The target is a bacterial ATP synthase F1 complex delta/epsilon subunit N-terminal domain-containing protein.

Target sequence: MKLSIIDTEKTTTHTVNWVELNTPVGNMVIQEKHAPIVVELAPQQELLFELKNGEKQSITIVQGVAHVTREEVKILLPLAL

Starting nanobody, numbered sequentially along the chain: QVQLQESGGGLVQAGGSLRLSCAASGSISSDYFIGWYRQAPGKQRELVAVIVEGHTISADSVKGRFTISRDNAKNTVYLQMDSLRPEDTAVYYCNALDDDEDDSMYWGQGTQVTVSS

Predicted structure:
Amino acid sequence: MKLSIIDTEKTTTHTVNWVELNTPVGNMVIQEKHAPIVVELAPQQELLFELKNGEKQSITIVQGVAHVTREEVKILLPLAL
Amino acid sequence: QVQLQESGGGLVQAGGSLRLSCAASGSISSDYFIGWYRQAPGKQRELVAVIVEGHTISADSVKGRFTISRDNAKNTVYLQMDSLRPEDTAVYYCNALDDDEDDSMYWGQGTQVTVSS
Repeated sequence: MKLSIIDTEKTTTHTVNWVELNTPVGNMVIQEKHAPIVVELAPQQELLFELKNGEKQSITIVQGVAHVTREEVKILLPLAL
Repeated sequence: QVQLQESGGGLVQAGGSLRLSCAASGSISSDYFIGWYRQAPGKQRELVAVIVEGHTISADSVKGRFTISRDNAKNTVYLQMDSLRPEDTAVYYCNALDDDEDDSMYWGQGTQVTVSS
């Protein structure tokens, strides 16, 4: 599954097994072929994901929006990381 | 290349309404992120609302008061701002995120919104 992290300066792309989103209503894990959704990310929380090689990474999100499709997750950040 | 032009800003009394428009030059597909951001003096720019593939999200600070919408035939995105407060005073920017390989961002020049008490 493709994960794109898009800020005001750059786009960082990963191929991932899953993405974990923290939202105001709870935590959710996104895997390939997840039903399409658009959600606001909870402020000052982590975006967690696992690369295809099994390495896990996290990014602290000040503010963001996730657009989930069946094949891709796009994270829109209003500030540069 | 996409160029964005905001309009509809101005001075309004608290409790009033304004509608901002963002007209795009060039082709913008429905899977672009189109959004409104604002920056008040001395503060960081913040997301106000975004629309992508007909889905909309508004920031908590404006939820229930601001509504984003898109007219694909006019290649224009709107921000309807109701129940305006002095803290909504800022320069409002339109932004479009292209879904090409680089996911290029395009910014408008901004339109000033001033809400008097």

Every structure and outcome here is a computed prediction, with no experimental confirmation.

The binder's Ile57, in CDR2, rests against the target's Val38, Val39, Glu40 and Val65. How does changing Ile57 to Tyr alter recognition of the target?

Prediction: Recognition improves, and this mutant becomes the template, the best design so far. Tyr57 lies against the target's Glu40, Gly64 and Val65 and hydrogen bonds to Gln63. A ring with a polar tip probably suits this mix of greasy and polar surface.

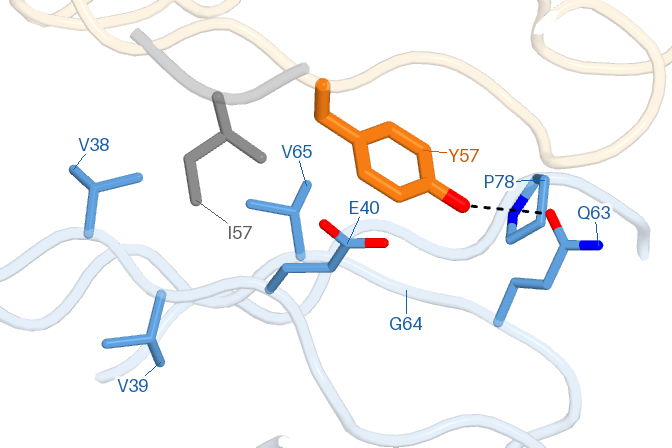
Ile57 to Tyr near the target's Glu40, Gln63 and Val65, with the old side chain gray, the new one orange and target residues blue. Here and below, any dashes link polar atoms that lie close in one sampled model; the text goes by what most predictions agree on, which may be fewer bonds.

In the template, Glu53 of CDR2 hydrogen bonds to the target's His67. Where does the Glu53 to Tyr mutant stand relative to the template?

Prediction: Behind it, so Glu53 stays. The mutant has no reliably modelled position on the target. Losing the acidic partner for His67 may matter, but there are no dependable contacts to show it.

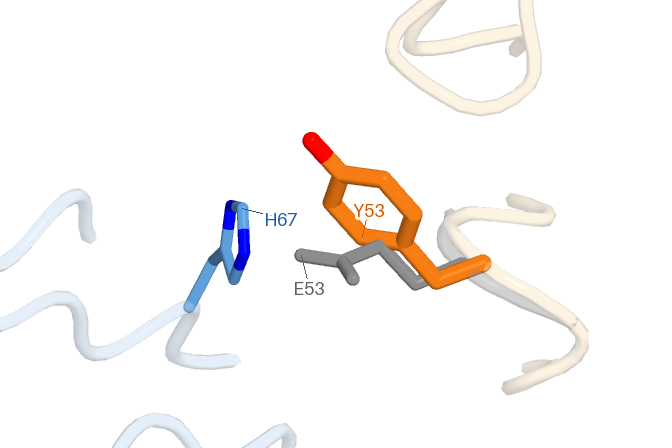
Glu53 to Tyr beside the target's His67, with the mutant overlaid on the earlier pose.

The binder's His55, also in CDR2, touches the target's Val38. After His55 to Leu, does binding go down, go up or stay level?

Prediction: It goes down, and the template is unchanged. Leu55 reaches the target's Pro36, Ile37 and Val38, but the binder shifts, and its framework Leu47 loses contact with the target's Leu76 and a backbone hydrogen bond to Pro78. Those losses may outweigh the local gain.

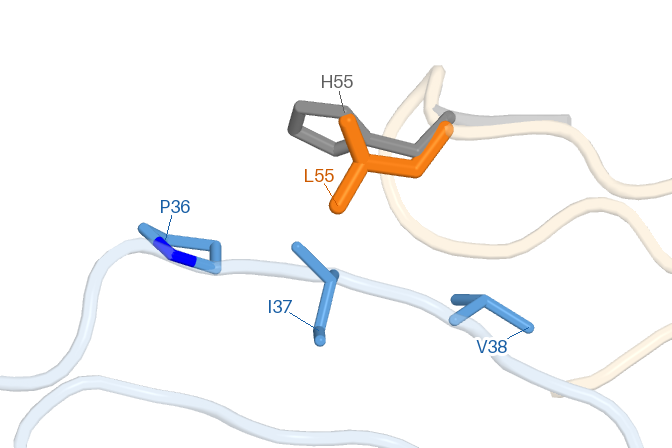
His55 to Leu by the target's Pro36, Ile37 and Val38, with the old binder overlaid on the new pose.

The binder's Val52, in CDR2, sits against the target's Val38 and His67. What is the consequence for binding of Val52 to Thr?

Prediction: Greatly reduced binding, so Val52 stays. No trustworthy pose emerges. Threonine has nearly the shape of valine, with a hydroxyl replacing a methyl, which suggests that this spot needs a nonpolar side chain.

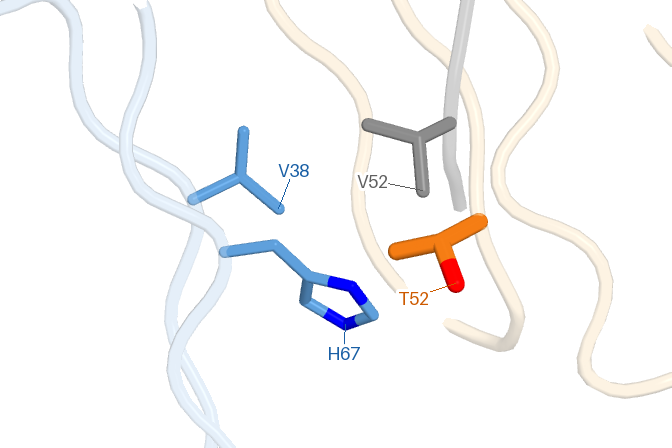
Val52 to Thr next to the target's Val38 and His67.

The template's Tyr57 contacts the target's Glu40, Gly64 and Val65 and hydrogen bonds to Gln63. Does Tyr57 to Asp weaken or strengthen the binder's grip?

Prediction: It weakens it greatly, and Tyr57 is kept. The binder can no longer be placed with confidence. Aspartate removes the ring and would bring a negative charge near the target's Glu40, both plausible causes.

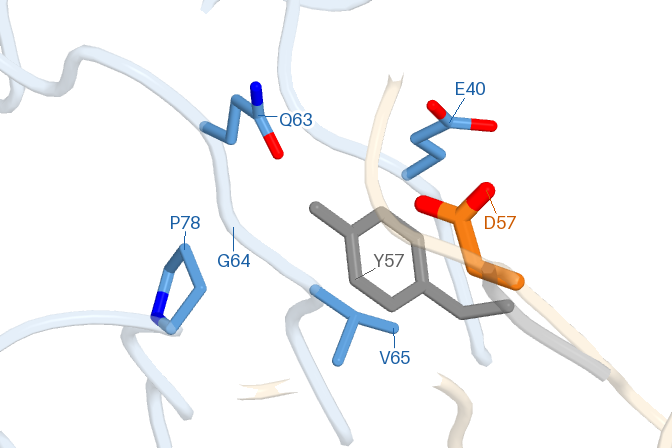
Tyr57 to Asp near the target's Glu40, Gln63 and Val65, with the mutant overlaid on the earlier pose.

The binder's Glu53 hydrogen bonds to the target's His67, and its His55 touches Val38. With Glu53 to Thr and His55 to Leu together, will the mutant bind worse, better or about equally?

Prediction: Worse, so neither change is adopted. Thr53 only grazes the target's His67, while Leu55 meets Ile37 and Val38. The binder's Leu47 again loses its hold on the target's Leu76 and Pro78. Since Leu55 alone also sets this template back, the share due to Thr53 is unclear.

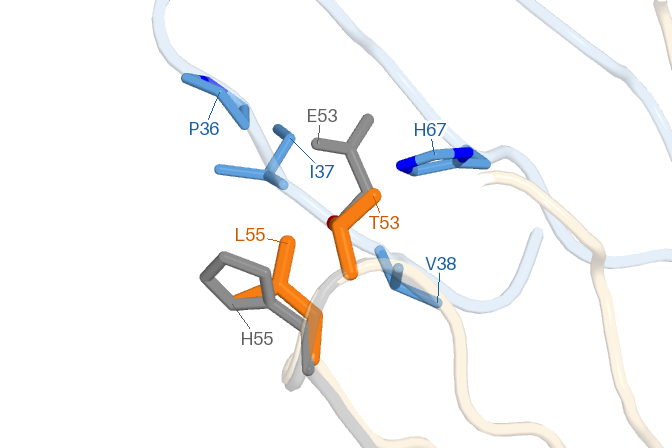
Glu53 to Thr and His55 to Leu near the target's Pro36, Ile37, Val38 and His67, with the old binder overlaid on the new pose.

In the binder's CDR3, Asp103 forms a salt bridge with the target's Lys74 and a hydrogen bond to Ser4, but lies near the like-charged Glu72. Its neighbour Met105 just brushes the target's Ile6 and Asp7. How do Asp103 to Tyr and Met105 to Phe together alter recognition?

Prediction: Recognition improves, making this the new template. Tyr103 lies against the target's Ile6 and Lys74, and Phe105 against Ile6, Asp7, Leu76, Leu77 and Pro78. The binder shifts, bringing its framework Tyr37 and Arg45 onto the target's Leu79. Covering this largely hydrophobic patch and removing the repulsion from Glu72 may more than repay the lost salt bridge, though neither change can take the credit alone.

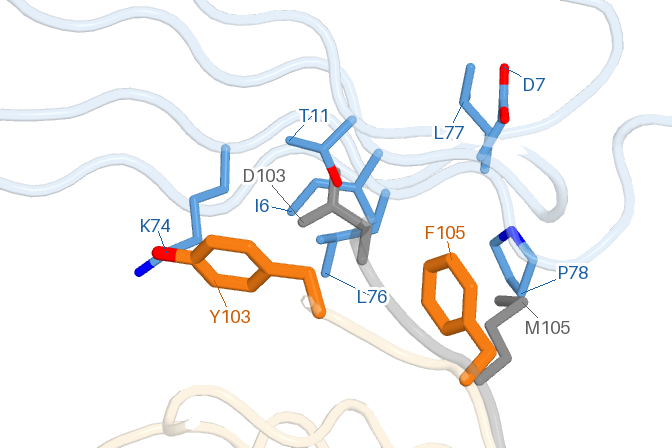
Asp103 to Tyr and Met105 to Phe by the target's Ile6, Lys74, Leu76 and Pro78, with the old binder overlaid on the new pose.

The binder's Tyr57 now rests on the target's Val38 and Glu40 and hydrogen bonds to the latter. Where does the Tyr57 to Ser mutant stand against the template?

Prediction: Behind it, and Tyr57 stays. Ser57 scarcely reaches either target residue. It keeps a hydroxyl, but apparently lacks the length and surface that make tyrosine useful here.

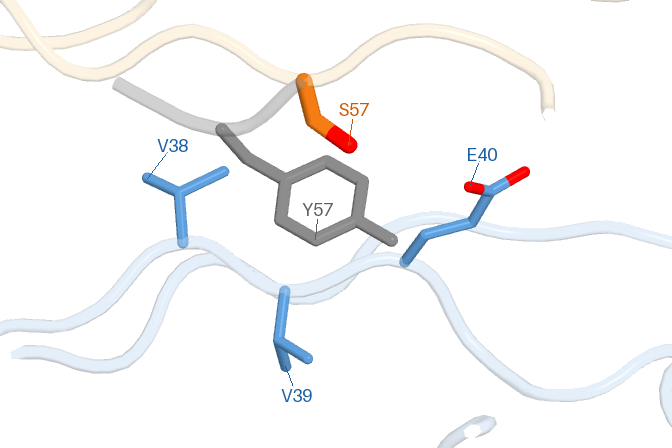
Tyr57 to Ser near the target's Val38, Val39 and Glu40.

In the current template, Glu53 makes only glancing contact with the target's His67. After Glu53 to Tyr in this setting, which way does binding go?

Prediction: It goes down, so Glu53 remains. Tyr53 does settle against His67, and the contacts do not explain the decline. Tyrosine at this position has now fared worse in two templates.

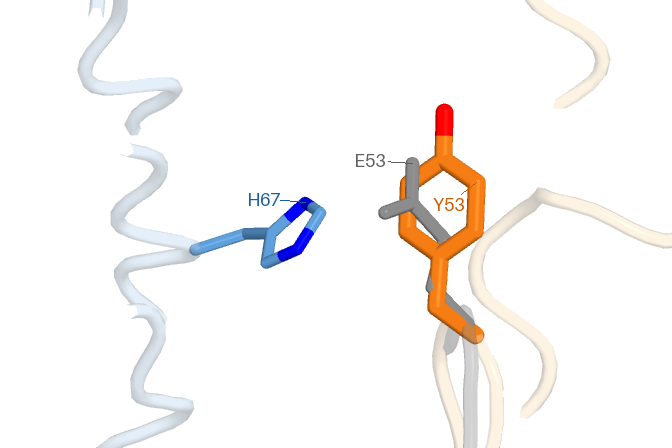
Glu53 to Tyr beside the target's His67.

The binder's Phe105 touches the target's Ile6, Asp7, Leu76, Leu77 and Pro78. What does Phe105 to Ala mean for binding?

Prediction: Reduced binding, and Phe105 is kept. Ala105 makes no lasting contact with the target, and the binder adopts a different pose. The large ring probably helps anchor CDR3 on the hydrophobic patch.

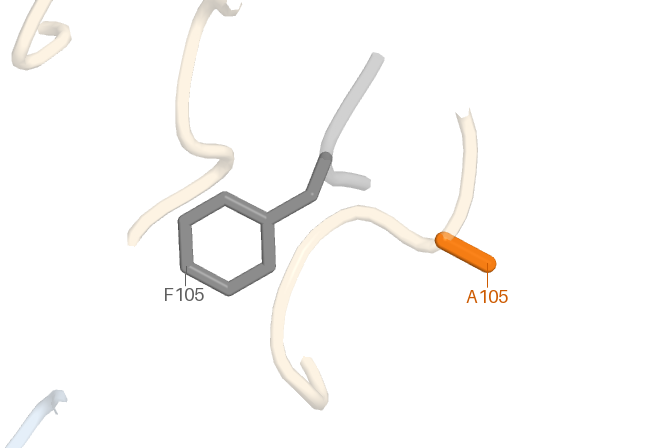
Phe105 to Ala, with the old binder overlaid on the new pose and no target residue close enough to draw.

The template's Glu53 still sits at the fringe of the target's His67. Does Glu53 to Asp loosen or tighten the grip?

Prediction: Neither, the grip is essentially unchanged, and the template keeps Glu53. Asp53 touches His67 just as lightly. With the charge preserved and so little contact, a shorter side chain seems to make little difference.

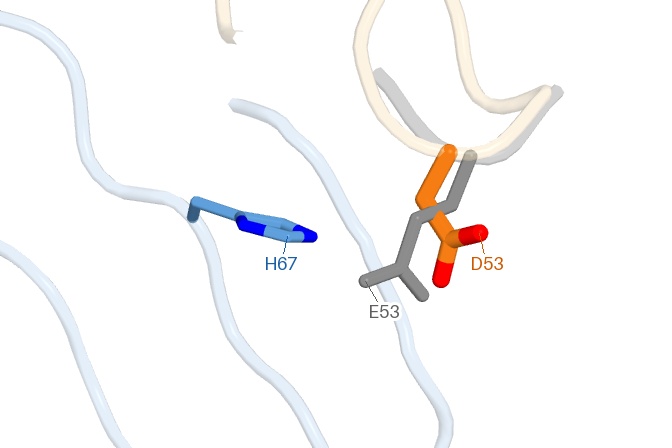
Glu53 to Asp beside the target's His67.

The binder's Tyr57 lies on the target's Val38 and hydrogen bonds to Glu40, while its Tyr103 lies on Ile6 and Lys74. Will a mutant with Tyr57 to Leu and Tyr103 to Val bind worse, better or about equally?

Prediction: Worse, so both tyrosines stay. Leu57 touches the target's Val38, Val39, Glu40 and Val65, but its side chain cannot hydrogen bond. Val103 keeps the target's Ile6 and trades Lys74 for Lys10, while the binder's Phe105 slips off Ile6 and Leu77. Either change, or both, could be responsible.

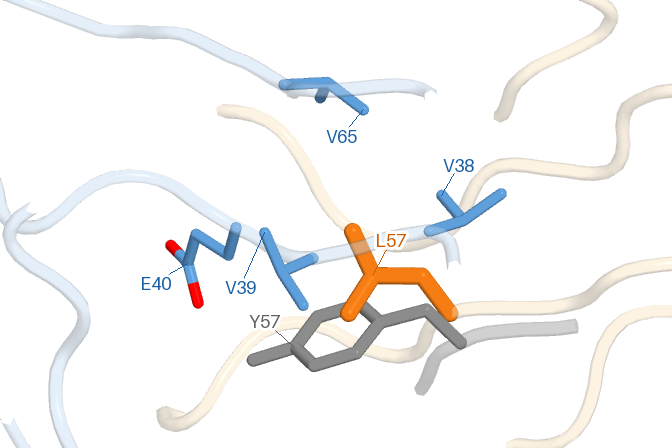
Tyr57 to Leu near the target's Val38, Val39, Glu40 and Val65.

In the present template, His55 touches the target's Pro36. How does His55 to Leu alter recognition now?

Prediction: Recognition improves, and the mutant becomes the template. Leu55 covers the target's Pro36, Ile37 and Val38, and the binder's Tyr57 picks up Val39. The same change hurt before CDR3 was altered, when it came with losses elsewhere. Here those losses are absent, which probably lets the match between leucine and this nonpolar stretch pay off.

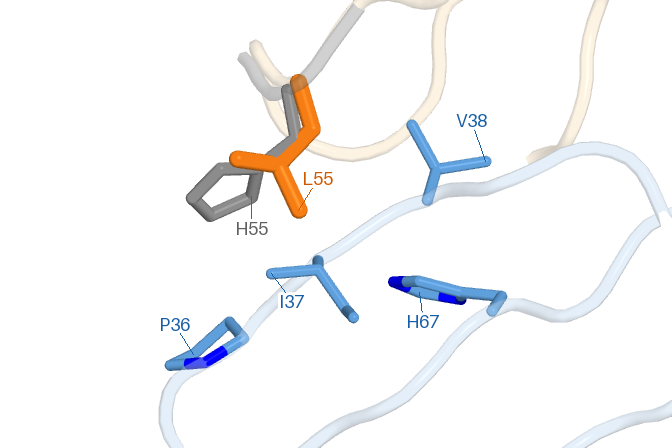
His55 to Leu by the target's Pro36, Ile37 and Val38.

The binder's Phe33, in CDR1, contacts the target's Val65 and Leu76. Its Tyr57 spans the target's Val38, Val39 and Glu40, hydrogen bonding to the last. Where does a mutant with Phe33 to Leu and Tyr57 to Leu stand?

Prediction: Behind the template, which keeps both rings. Leu33 retains only the target's Leu76, and Leu57 loses Val38 and the hydrogen bond. A new salt bridge from the binder's Asp99 to the target's Lys74 apparently fails to compensate. This mutant alone cannot separate the two changes.

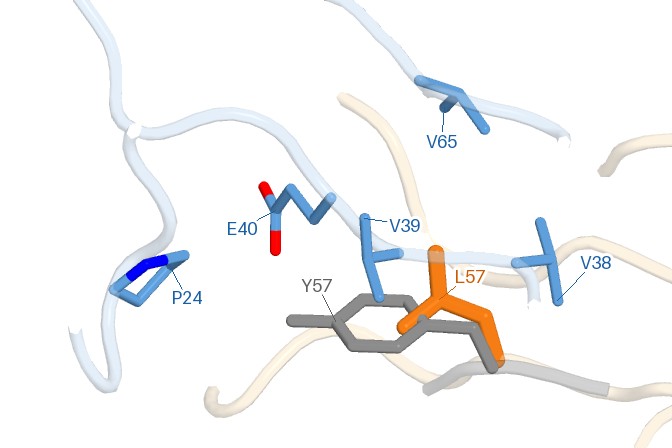
Tyr57 to Leu near the target's Val38, Val39, Glu40 and Val65.

The template's Leu55 lies along the target's Pro36, Ile37 and Val38. After Leu55 to Arg, does binding fall, rise or hold level?

Prediction: It falls, so Leu55 stays. Arg55 touches only Pro36. A long, charged side chain is probably a poor partner for this nonpolar stretch.

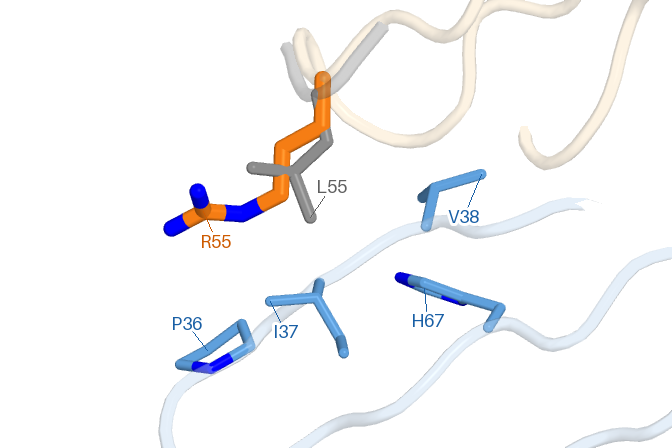
Leu55 to Arg near the target's Pro36, Ile37 and Val38.

The binder's Phe33 rests on the target's Val65 and Leu76. What is the consequence for binding of Phe33 to Leu by itself?

Prediction: Binding is about the same, and the template keeps Phe33. Leu33 holds on to Leu76 and gives up Val65 at little apparent cost. This points to Tyr57 to Leu as the likelier cause of the decline when the two changes are combined.

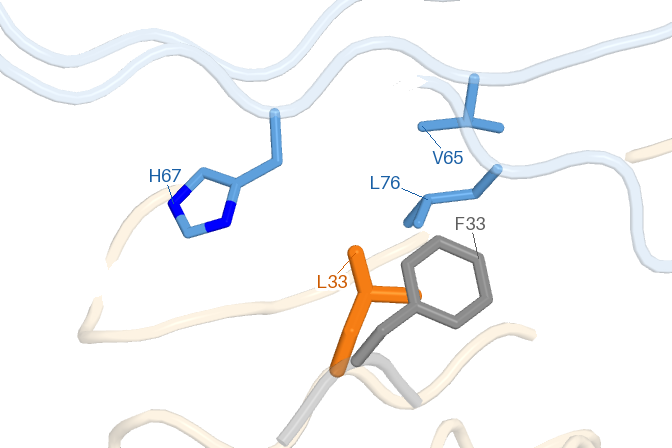
Phe33 to Leu near the target's Val65, His67 and Leu76.

The best design overall carries His55 to Leu, Ile57 to Tyr, Asp103 to Tyr and Met105 to Phe. It is predicted to bind far better than the starting nanobody, with moderate confidence in the modelled interface.

Final sequence: QVQLQESGGGLVQAGGSLRLSCAASGSISSDYFIGWYRQAPGKQRELVAVIVEGLTYSADSVKGRFTISRDNAKNTVYLQMDSLRPEDTAVYYCNALDDDEDYSFYWGQGTQVTVSS

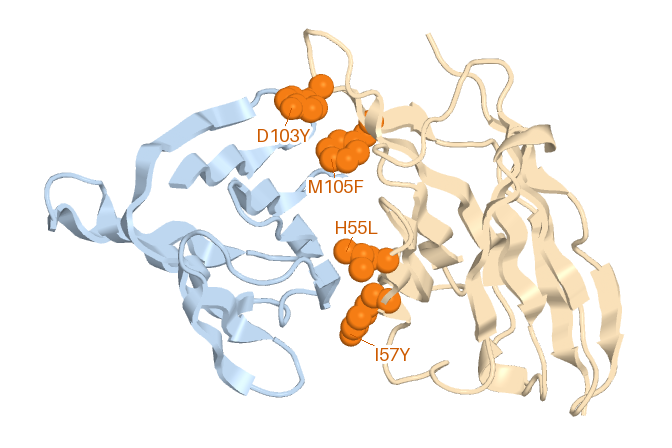
The whole final complex, with the target pale blue, the binder pale orange and the side chains that differ from the start as orange spheres.

The predictions favor a binder that covers two largely hydrophobic areas of this target. Along the target's Pro36 to Glu40, CDR2 does best with nonpolar valine at 52 and with tyrosine at 57, whose ring covers Val38 and Val39 while it hydrogen bonds to Glu40. Leucine at 55 helps, though only once the aromatic CDR3 is in place. Around the target's Ile6, Lys74 and Leu76 to Leu79, the favored pair is tyrosine at 103 and a bulky phenylalanine at 105, supported by the framework's Tyr37, Arg45 and Trp107.

There is more freedom at binder position 33, which accepts phenylalanine or leucine, and at 53, which accepts either acidic residue. The predictions argue against threonine at 52, tyrosine at 53, arginine at 55 and alanine at 105, and against giving up the tyrosine at 57, above all for an acid facing the target's Glu40.